# Designing a nanobody against a DUF1801 protein

The target is a DUF1801 domain-containing protein from Rhodospirillales.

Target sequence: MNKAVILLSRKTLYDDGSIVQVRVWSVAAPVPPSEHGYKYSLFYGRAGERMVGYDNEKGKGDHKHIRGREVPIRFETIEQLIDQFFADVAAVREGRL

Starting nanobody, numbered sequentially along the chain: DVQLVESGGGLVQAGGSLRLSCAASGFPFRYYDMYWGRQAPGKGREWVSGINPDDGSTAYASSVKGRFTISRDNAKNTLYLQMNNLKPEDTALYYCARSLSLDLSPGVSLFLHWGQGTQVTVSS

Folding the sequences together gives this model.
Amino acid sequence: MNKAVILLSRKTLYDDGSIVQVRVWSVAAPVPPSEHGYKYSLFYGRAGERMVGYDNEKGKGDHKHIRGREVPIRFETIEQLIDQFFADVAAVREGRL
Amino acid sequence: DVQLVESGGGLVQAGGSLRLSCAASGFPFRYYDMYWGRQAPGKGREWVSGINPDDGSTAYASSVKGRFTISRDNAKNTLYLQMNNLKPEDTALYYCARSLSLDLSPGVSLFLHWGQGTQVTVSS
Repeated sequence: MNKAVILLSRKTLYDDGSIVQVRVWSVAAPVPPSEHGYKYSLFYGRAGERMVGYDNEKGKGDHKHIRGREVPIRFETIEQLIDQFFADVAAVREGRL
Repeated sequence: DVQLVESGGGLVQAGGSLRLSCAASGFPFRYYDMYWGRQAPGKGREWVSGINPDDGSTAYASSVKGRFTISRDNAKNTLYLQMNNLKPEDTALYYCARSLSLDLSPGVSLFLHWGQGTQVTVSS
């Protein structure tokens, strides 16, 4: 049985109506094809529009979404992954992505 | 590349005040919980205070509540600790830290990254 322990579950609504939602679990067995011990779903966007997404939940391994483009990513640490997510969020909010 | 640089420590008489600063770089400061901790000589690290990045919610260890105030300036990527009515037992090396957690409690924290620290010495 692959038990998941929630480590982070936060949702922030910003003044312009955009949302950050971050969820991270520690899992007893890796979520294939990932080989590390985390499951995650990180989202930034509006209702009906994902602008930035990071997840490893659907058998595609570690990957991100920038607007409609899906890109595989290399997992190093969960801390670096979250830093990359928030850097992309900041870039989108500032008009650099 | 994460850097946390504390400053503002020094020698102060009991009853006095100090304001500590923590300059952050190398990560998106705006999105993280920030903590202060301290380590007295010969003791383990003690959590002192935490602050949420979004709603400004704060939490304090019972030993400092009412005397210390945590604050942050997201535009300057800087965390502060105003310390009033200082006591000799507040003597310690003070560290800032970044984290993400389910709340401001250090017991359930996704990760902690501590700075080098700034020394506060309170004379009687």

Every structure and outcome here comes from computational prediction, not measurement.

1. What happens with Tyr31Arg in the binder's CDR1? The design is predicted to bind far more weakly than the starting nanobody, which remains the baseline. Tyr31 lies against target Phe86 and Val89, and with arginine there the binder cannot be placed reliably. A flexible, charged side chain is probably a poor substitute for a ring on this hydrophobic stretch of helix.

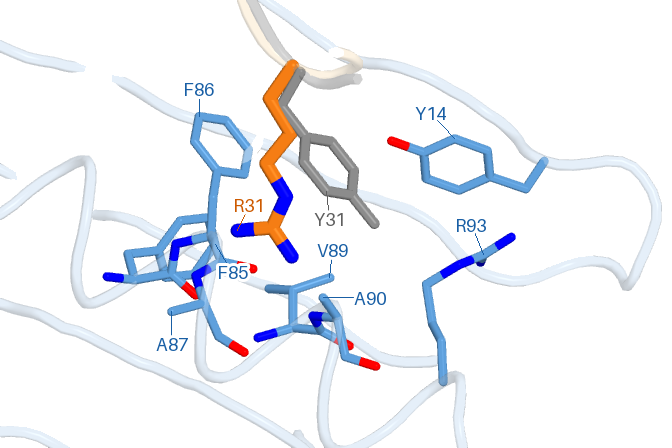
Tyr31Arg laid onto the baseline pose, with the old side chain gray, the new one orange and target residues, including Phe86 and Val89, blue. The close-ups each come from a single predicted structure, whose polar contacts are dashed; the text goes by what most predictions agree on, which may be fewer bonds.

2. How does a larger ring fare next door, with Tyr32Trp? It comes out behind in the prediction. Binder Tyr32 hydrogen-bonds to target Asp83 and rests on Phe86. Tryptophan keeps a bond to Asp83 but leans on target Glu79, Ile82 and Asp83 instead, which suggests that these contacts do not make up for leaving Phe86.

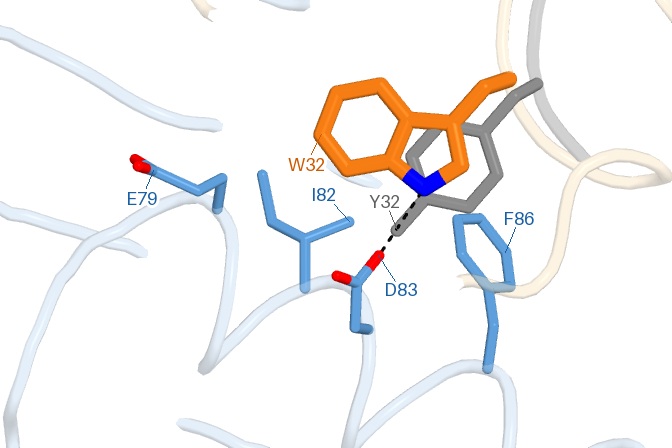
Tyr32Trp beside target Glu79, Ile82, Asp83 and Phe86.

3. Does Ser101Arg in CDR3 make a difference? Predicted binding is about the same, and the baseline stands. The serine's backbone hydrogen bond to target Arg10 goes, and the arginine only grazes target Leu8 and Arg10, while binder Pro53 gains contact with Arg10. The bond appears to be dispensable, or at least easily offset.

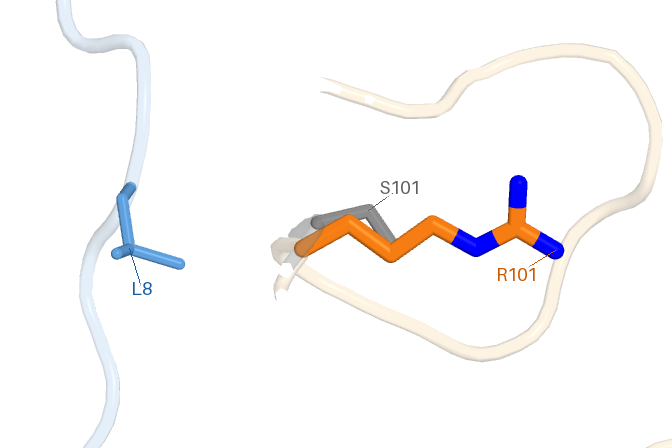
Ser101Arg with target Leu8.

4. What does Val108Ser, further along CDR3, do? This design is predicted to bind far more tightly and becomes the baseline. Valine and serine alike merely brush target Leu7, so local contacts do not explain the gain. Elsewhere, binder Arg98 adds a salt bridge with target Glu79 to the one it makes with Asp83. A small polar residue may let the loop settle differently.

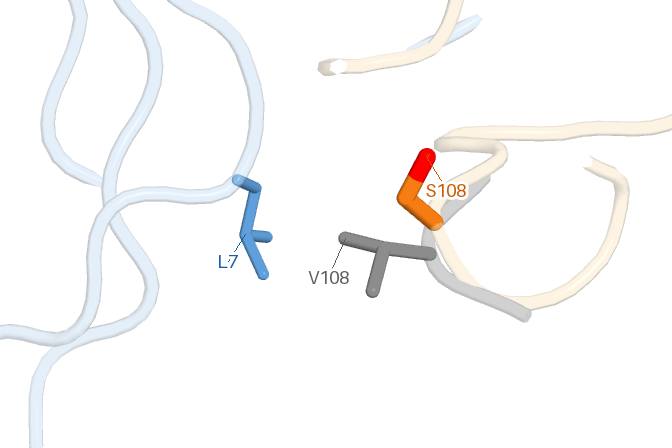
Val108Ser with target Leu7.

5. With Ser108 carried forward, how does Ser101Thr/Leu110Pro in CDR3 compare? The prediction puts it behind the baseline. Thr101 lacks the backbone bond to target Arg10, and Pro110 gives up the leucine's packing against target Leu7, Leu8, Val24 and Ile78. Binder Leu102 also loses target Leu7, Leu8 and Ser9, although binder Pro28 and Phe111 gain helix contacts. A looser fit along the target's strand may be the cost, but neither replacement can be blamed alone.

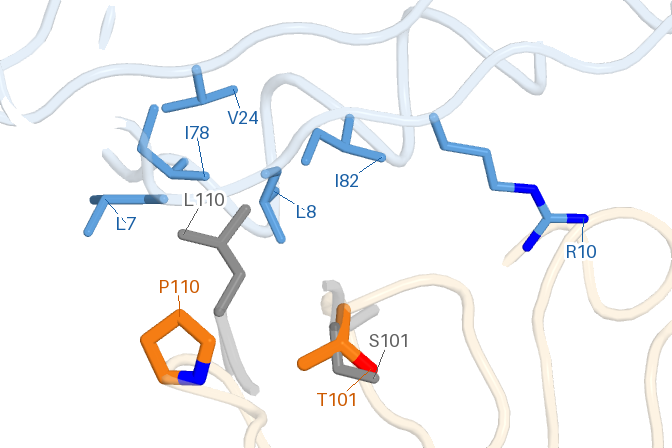
Ser101Thr/Leu110Pro among target Leu7, Leu8, Arg10, Val24 and Ile78.

6. What if the charges change, with Asp33Arg/Arg98Tyr in CDR1 and CDR3? Much weaker binding is predicted. In the baseline, binder Asp33 pairs with target Arg10, and binder Arg98 with target Glu79 and Asp83. The variant has no dependable pose. It removes these salt bridges and would set a positive charge near Arg10, either of which could contribute.

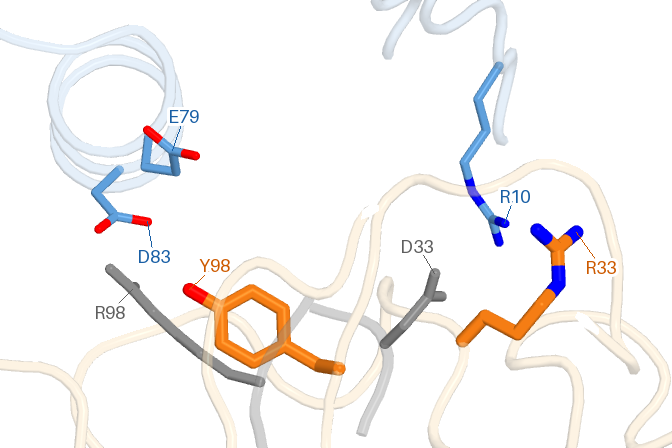
Asp33Arg/Arg98Tyr with target Arg10, Glu79 and Asp83.

7. How does added hydrophobic bulk do, as Tyr31Trp/Ser101Leu in CDR1 and CDR3? It falls far behind in the prediction. The original residues supply packing on target Phe86 and Val89 and a backbone bond to target Arg10, and the new complex is too uncertain to show what replaces them. Since position 101 accepted arginine, an oversized ring at 31 is a plausible cause, though the pair does not isolate it.

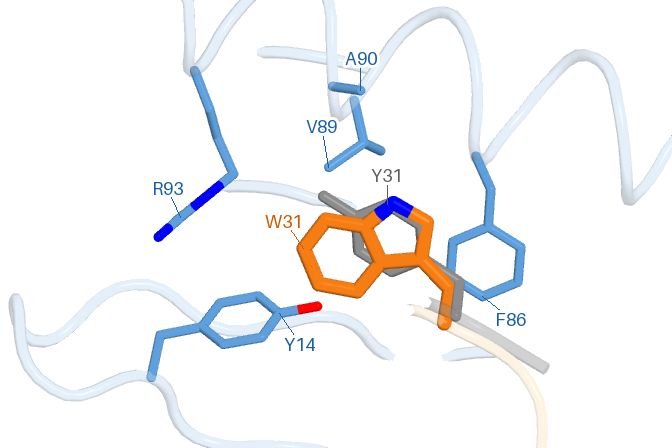
Tyr31Trp with target Tyr14, Phe86, Val89, Ala90 and Arg93.

8. And what of Tyr31Asp/Ser101Ile at the same positions? This design is expected to bind far more weakly, and no clear binding arrangement emerges. Aspartate would put a short, charged group where the tyrosine ring covers target Phe86 and Val89, and burying an unpaired charge is usually costly. Isoleucine may add strain of its own where the serine bonded to target Arg10.

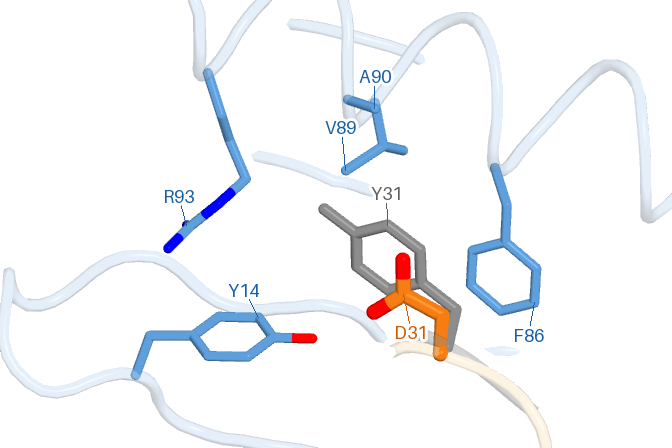
Tyr31Asp laid onto the baseline pose near target Tyr14, Phe86 and Val89.

9. What follows from Leu100Asn in CDR3? The design comes out far behind the baseline in the prediction. Binder Leu100 touches Leu8 on a target strand and Ile82 on a target helix, whereas the variant finds no convincing pose. Asparagine is similar in size but polar, so hydrophobic character is probably what this spot needs.

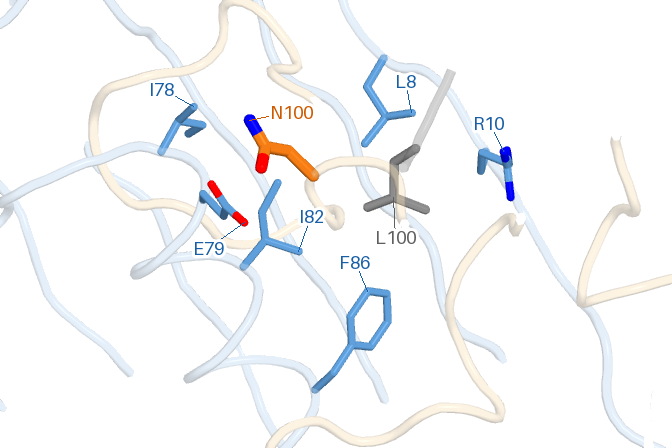
Leu100Asn laid onto the baseline pose among target Leu8, Arg10, Ile82 and Phe86.

10. Where does Ser101Asn/Leu102Tyr, also in CDR3, land? It is predicted to bind more weakly. Binder Leu102 lies along the target from Ile6 to Ser9, but tyrosine only skims Ser9, and Asn101 hardly reaches target Arg10. Binder Arg98 loses its bridge to target Glu79, and binder Leu110 leaves target Val24 and Ile78. New contacts, including a salt bridge from binder Asp54 to target Arg10, apparently do not repay this wider loosening of the loop.

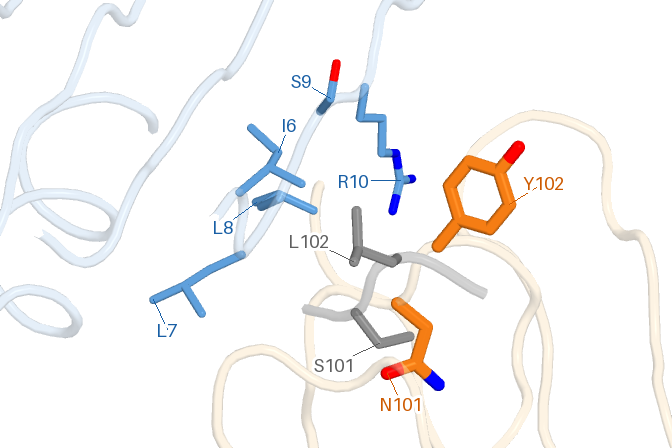
Ser101Asn/Leu102Tyr along target Ile6 to Arg10.

11. What is the effect of Arg30Trp in CDR1? Computed binding is far weaker. The arginine rests on target Tyr14; tryptophan keeps that contact and adds target Thr12, while binder Tyr31 gains hydrogen bonds to target Arg10. However, binder Asp54 loses its hold on Thr12, and binder Tyr32 comes off target Phe86. The large ring seems to win contacts at the expense of more valuable ones.

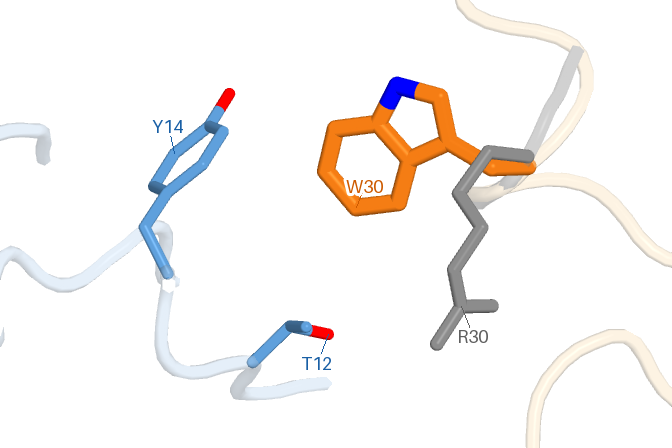
Arg30Trp near target Thr12 and Tyr14, with the old binder laid onto the new pose.

12. How does Asp54Ile/Arg98Thr, in CDR2 and CDR3, turn out? It trails the baseline by a wide margin in the prediction, with no trustworthy placement on the target. Isoleucine's side chain cannot reproduce the aspartate's hydrogen bond to target Thr12, and threonine cannot form salt bridges with target Glu79 and Asp83. Either loss, or both, could account for the result.

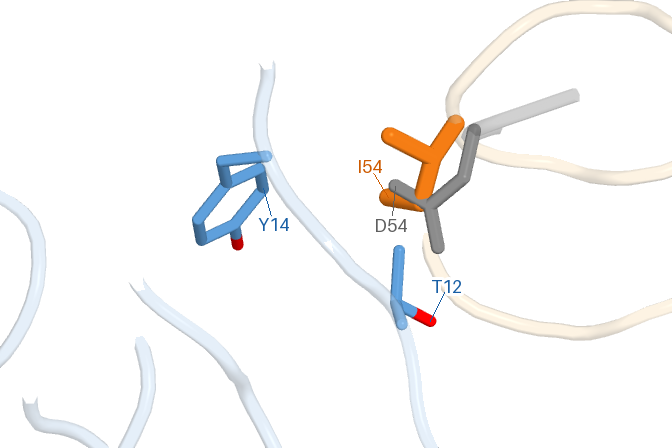
Asp54Ile with target Thr12 and Tyr14.

13. What about Pro28Trp, early in CDR1? The modelled binding is weaker. Proline sits against target Phe86, and tryptophan extends this to target Ala87 and Ala90, while binder Leu102 loses target Ser9. These contacts do not readily explain the decline. Proline's rigid backbone may help to shape CDR1.

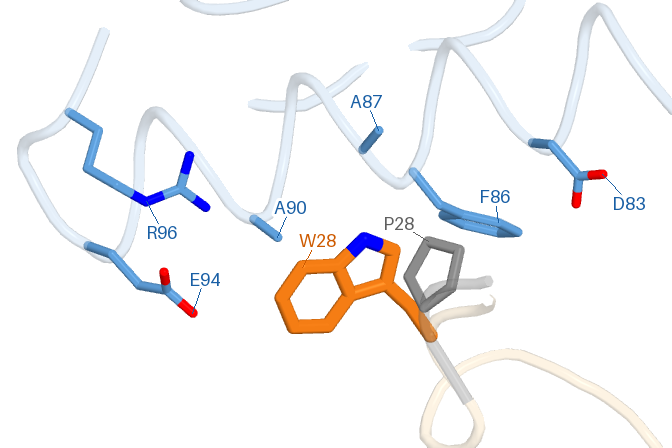
Pro28Trp beside target Phe86, Ala87 and Ala90.

14. What comes of Asp33Thr/Ser101Gln in CDR1 and CDR3? The design comes out ahead in the prediction and becomes the baseline. The old salt bridge and backbone bond to target Arg10 both disappear: Thr33 makes no lasting contact, and Gln101 just brushes target Leu8. Binder Leu102 also leaves target Leu7, Leu8 and Ser9, and binder Arg30 comes near the like-charged target Arg93. In return, binder Tyr31 gains a backbone hydrogen bond to Arg10 and packing against target Ala90. Better seating of Tyr31 may outweigh the losses, but the credit belongs to the replacements as a pair.

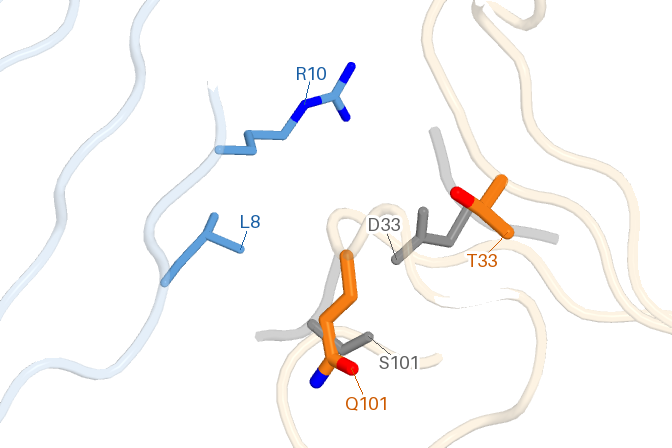
Asp33Thr/Ser101Gln with target Leu8 and Arg10.

15. On this baseline, what does Leu110Pro in CDR3 do alone? The prediction is essentially unchanged, so leucine stays. By now Leu110 contacts only target Leu7, and proline makes no consistent contact. Binder Pro28 gains target Ala87 as binder Leu100 loses target Phe86. Position 110 may simply have less to lose than in design 5, where it was more engaged and position 101 changed too.

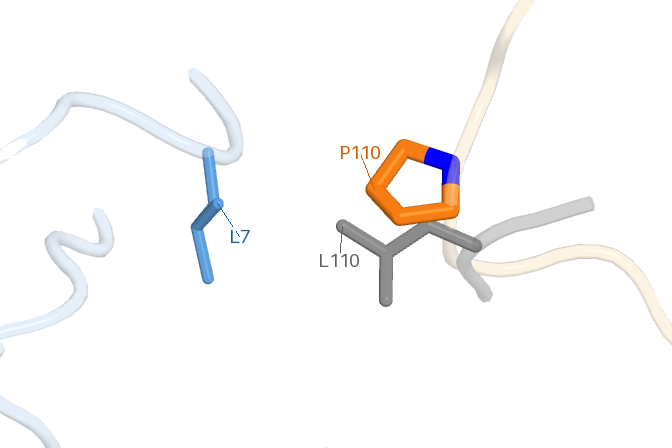
Leu110Pro with target Leu7.

16. How does Tyr32His/Asp54Trp in CDR1 and CDR2 fare? It is predicted to bind far more weakly, and its position on the target is unresolved. Histidine may be too short to match the tyrosine's bond to target Asp83 and its packing on Phe86. Tryptophan would put a bulky ring where a small aspartate bonds to target Thr12. Their separate effects are unknown.

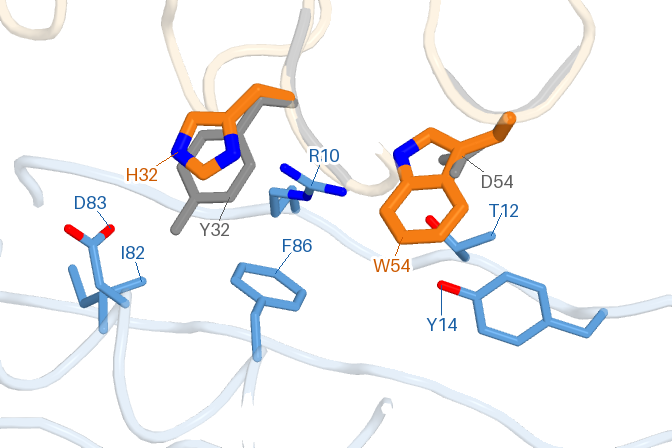
Tyr32His/Asp54Trp laid onto the baseline pose near target Thr12, Asp83 and Phe86.

The best overall is design 14, which carries Asp33Thr/Ser101Gln/Val108Ser. It has a confidently modelled interface and is predicted to bind far more tightly than the starting nanobody.

Final sequence: DVQLVESGGGLVQAGGSLRLSCAASGFPFRYYTMYWGRQAPGKGREWVSGINPDDGSTAYASSVKGRFTISRDNAKNTLYLQMNNLKPEDTALYYCARSLQLDLSPGSSLFLHWGQGTQVTVSS

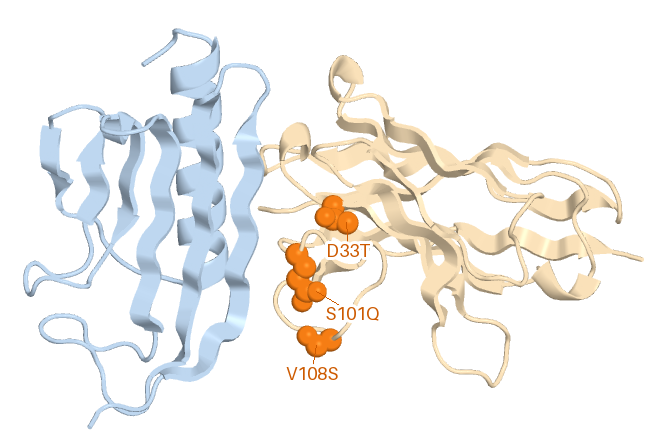
The whole final complex, with the target pale blue, the binder pale orange and the side chains of Asp33Thr/Ser101Gln/Val108Ser as orange spheres.

Against this target, the predictions favor a binder that covers the hydrophobic surface across helix and strands. That means tyrosine at binder position 31 against target Phe86 and Val89, tyrosine at 32 reaching target Asp83 and Phe86, and a hydrophobic leucine at 100 between target Leu8 and Ile82. Binder Pro28 and Phe111 extend the packing, though the latter is never varied. Around this core, the predictions favor arginine at binder position 98 facing target Asp83 and a small hydrogen-bonding residue at 54 facing target Thr12, both inferred from paired replacements.

The predictions disfavor charge at binder position 31, polarity at 100, and tryptophan at 28, 30 or 32, even when it adds contacts. The predicted gains come with uncharged polar residues that scarcely meet the target, serine at 108 and the pairing of threonine at 33 with glutamine at 101, while the core side chains are left in place.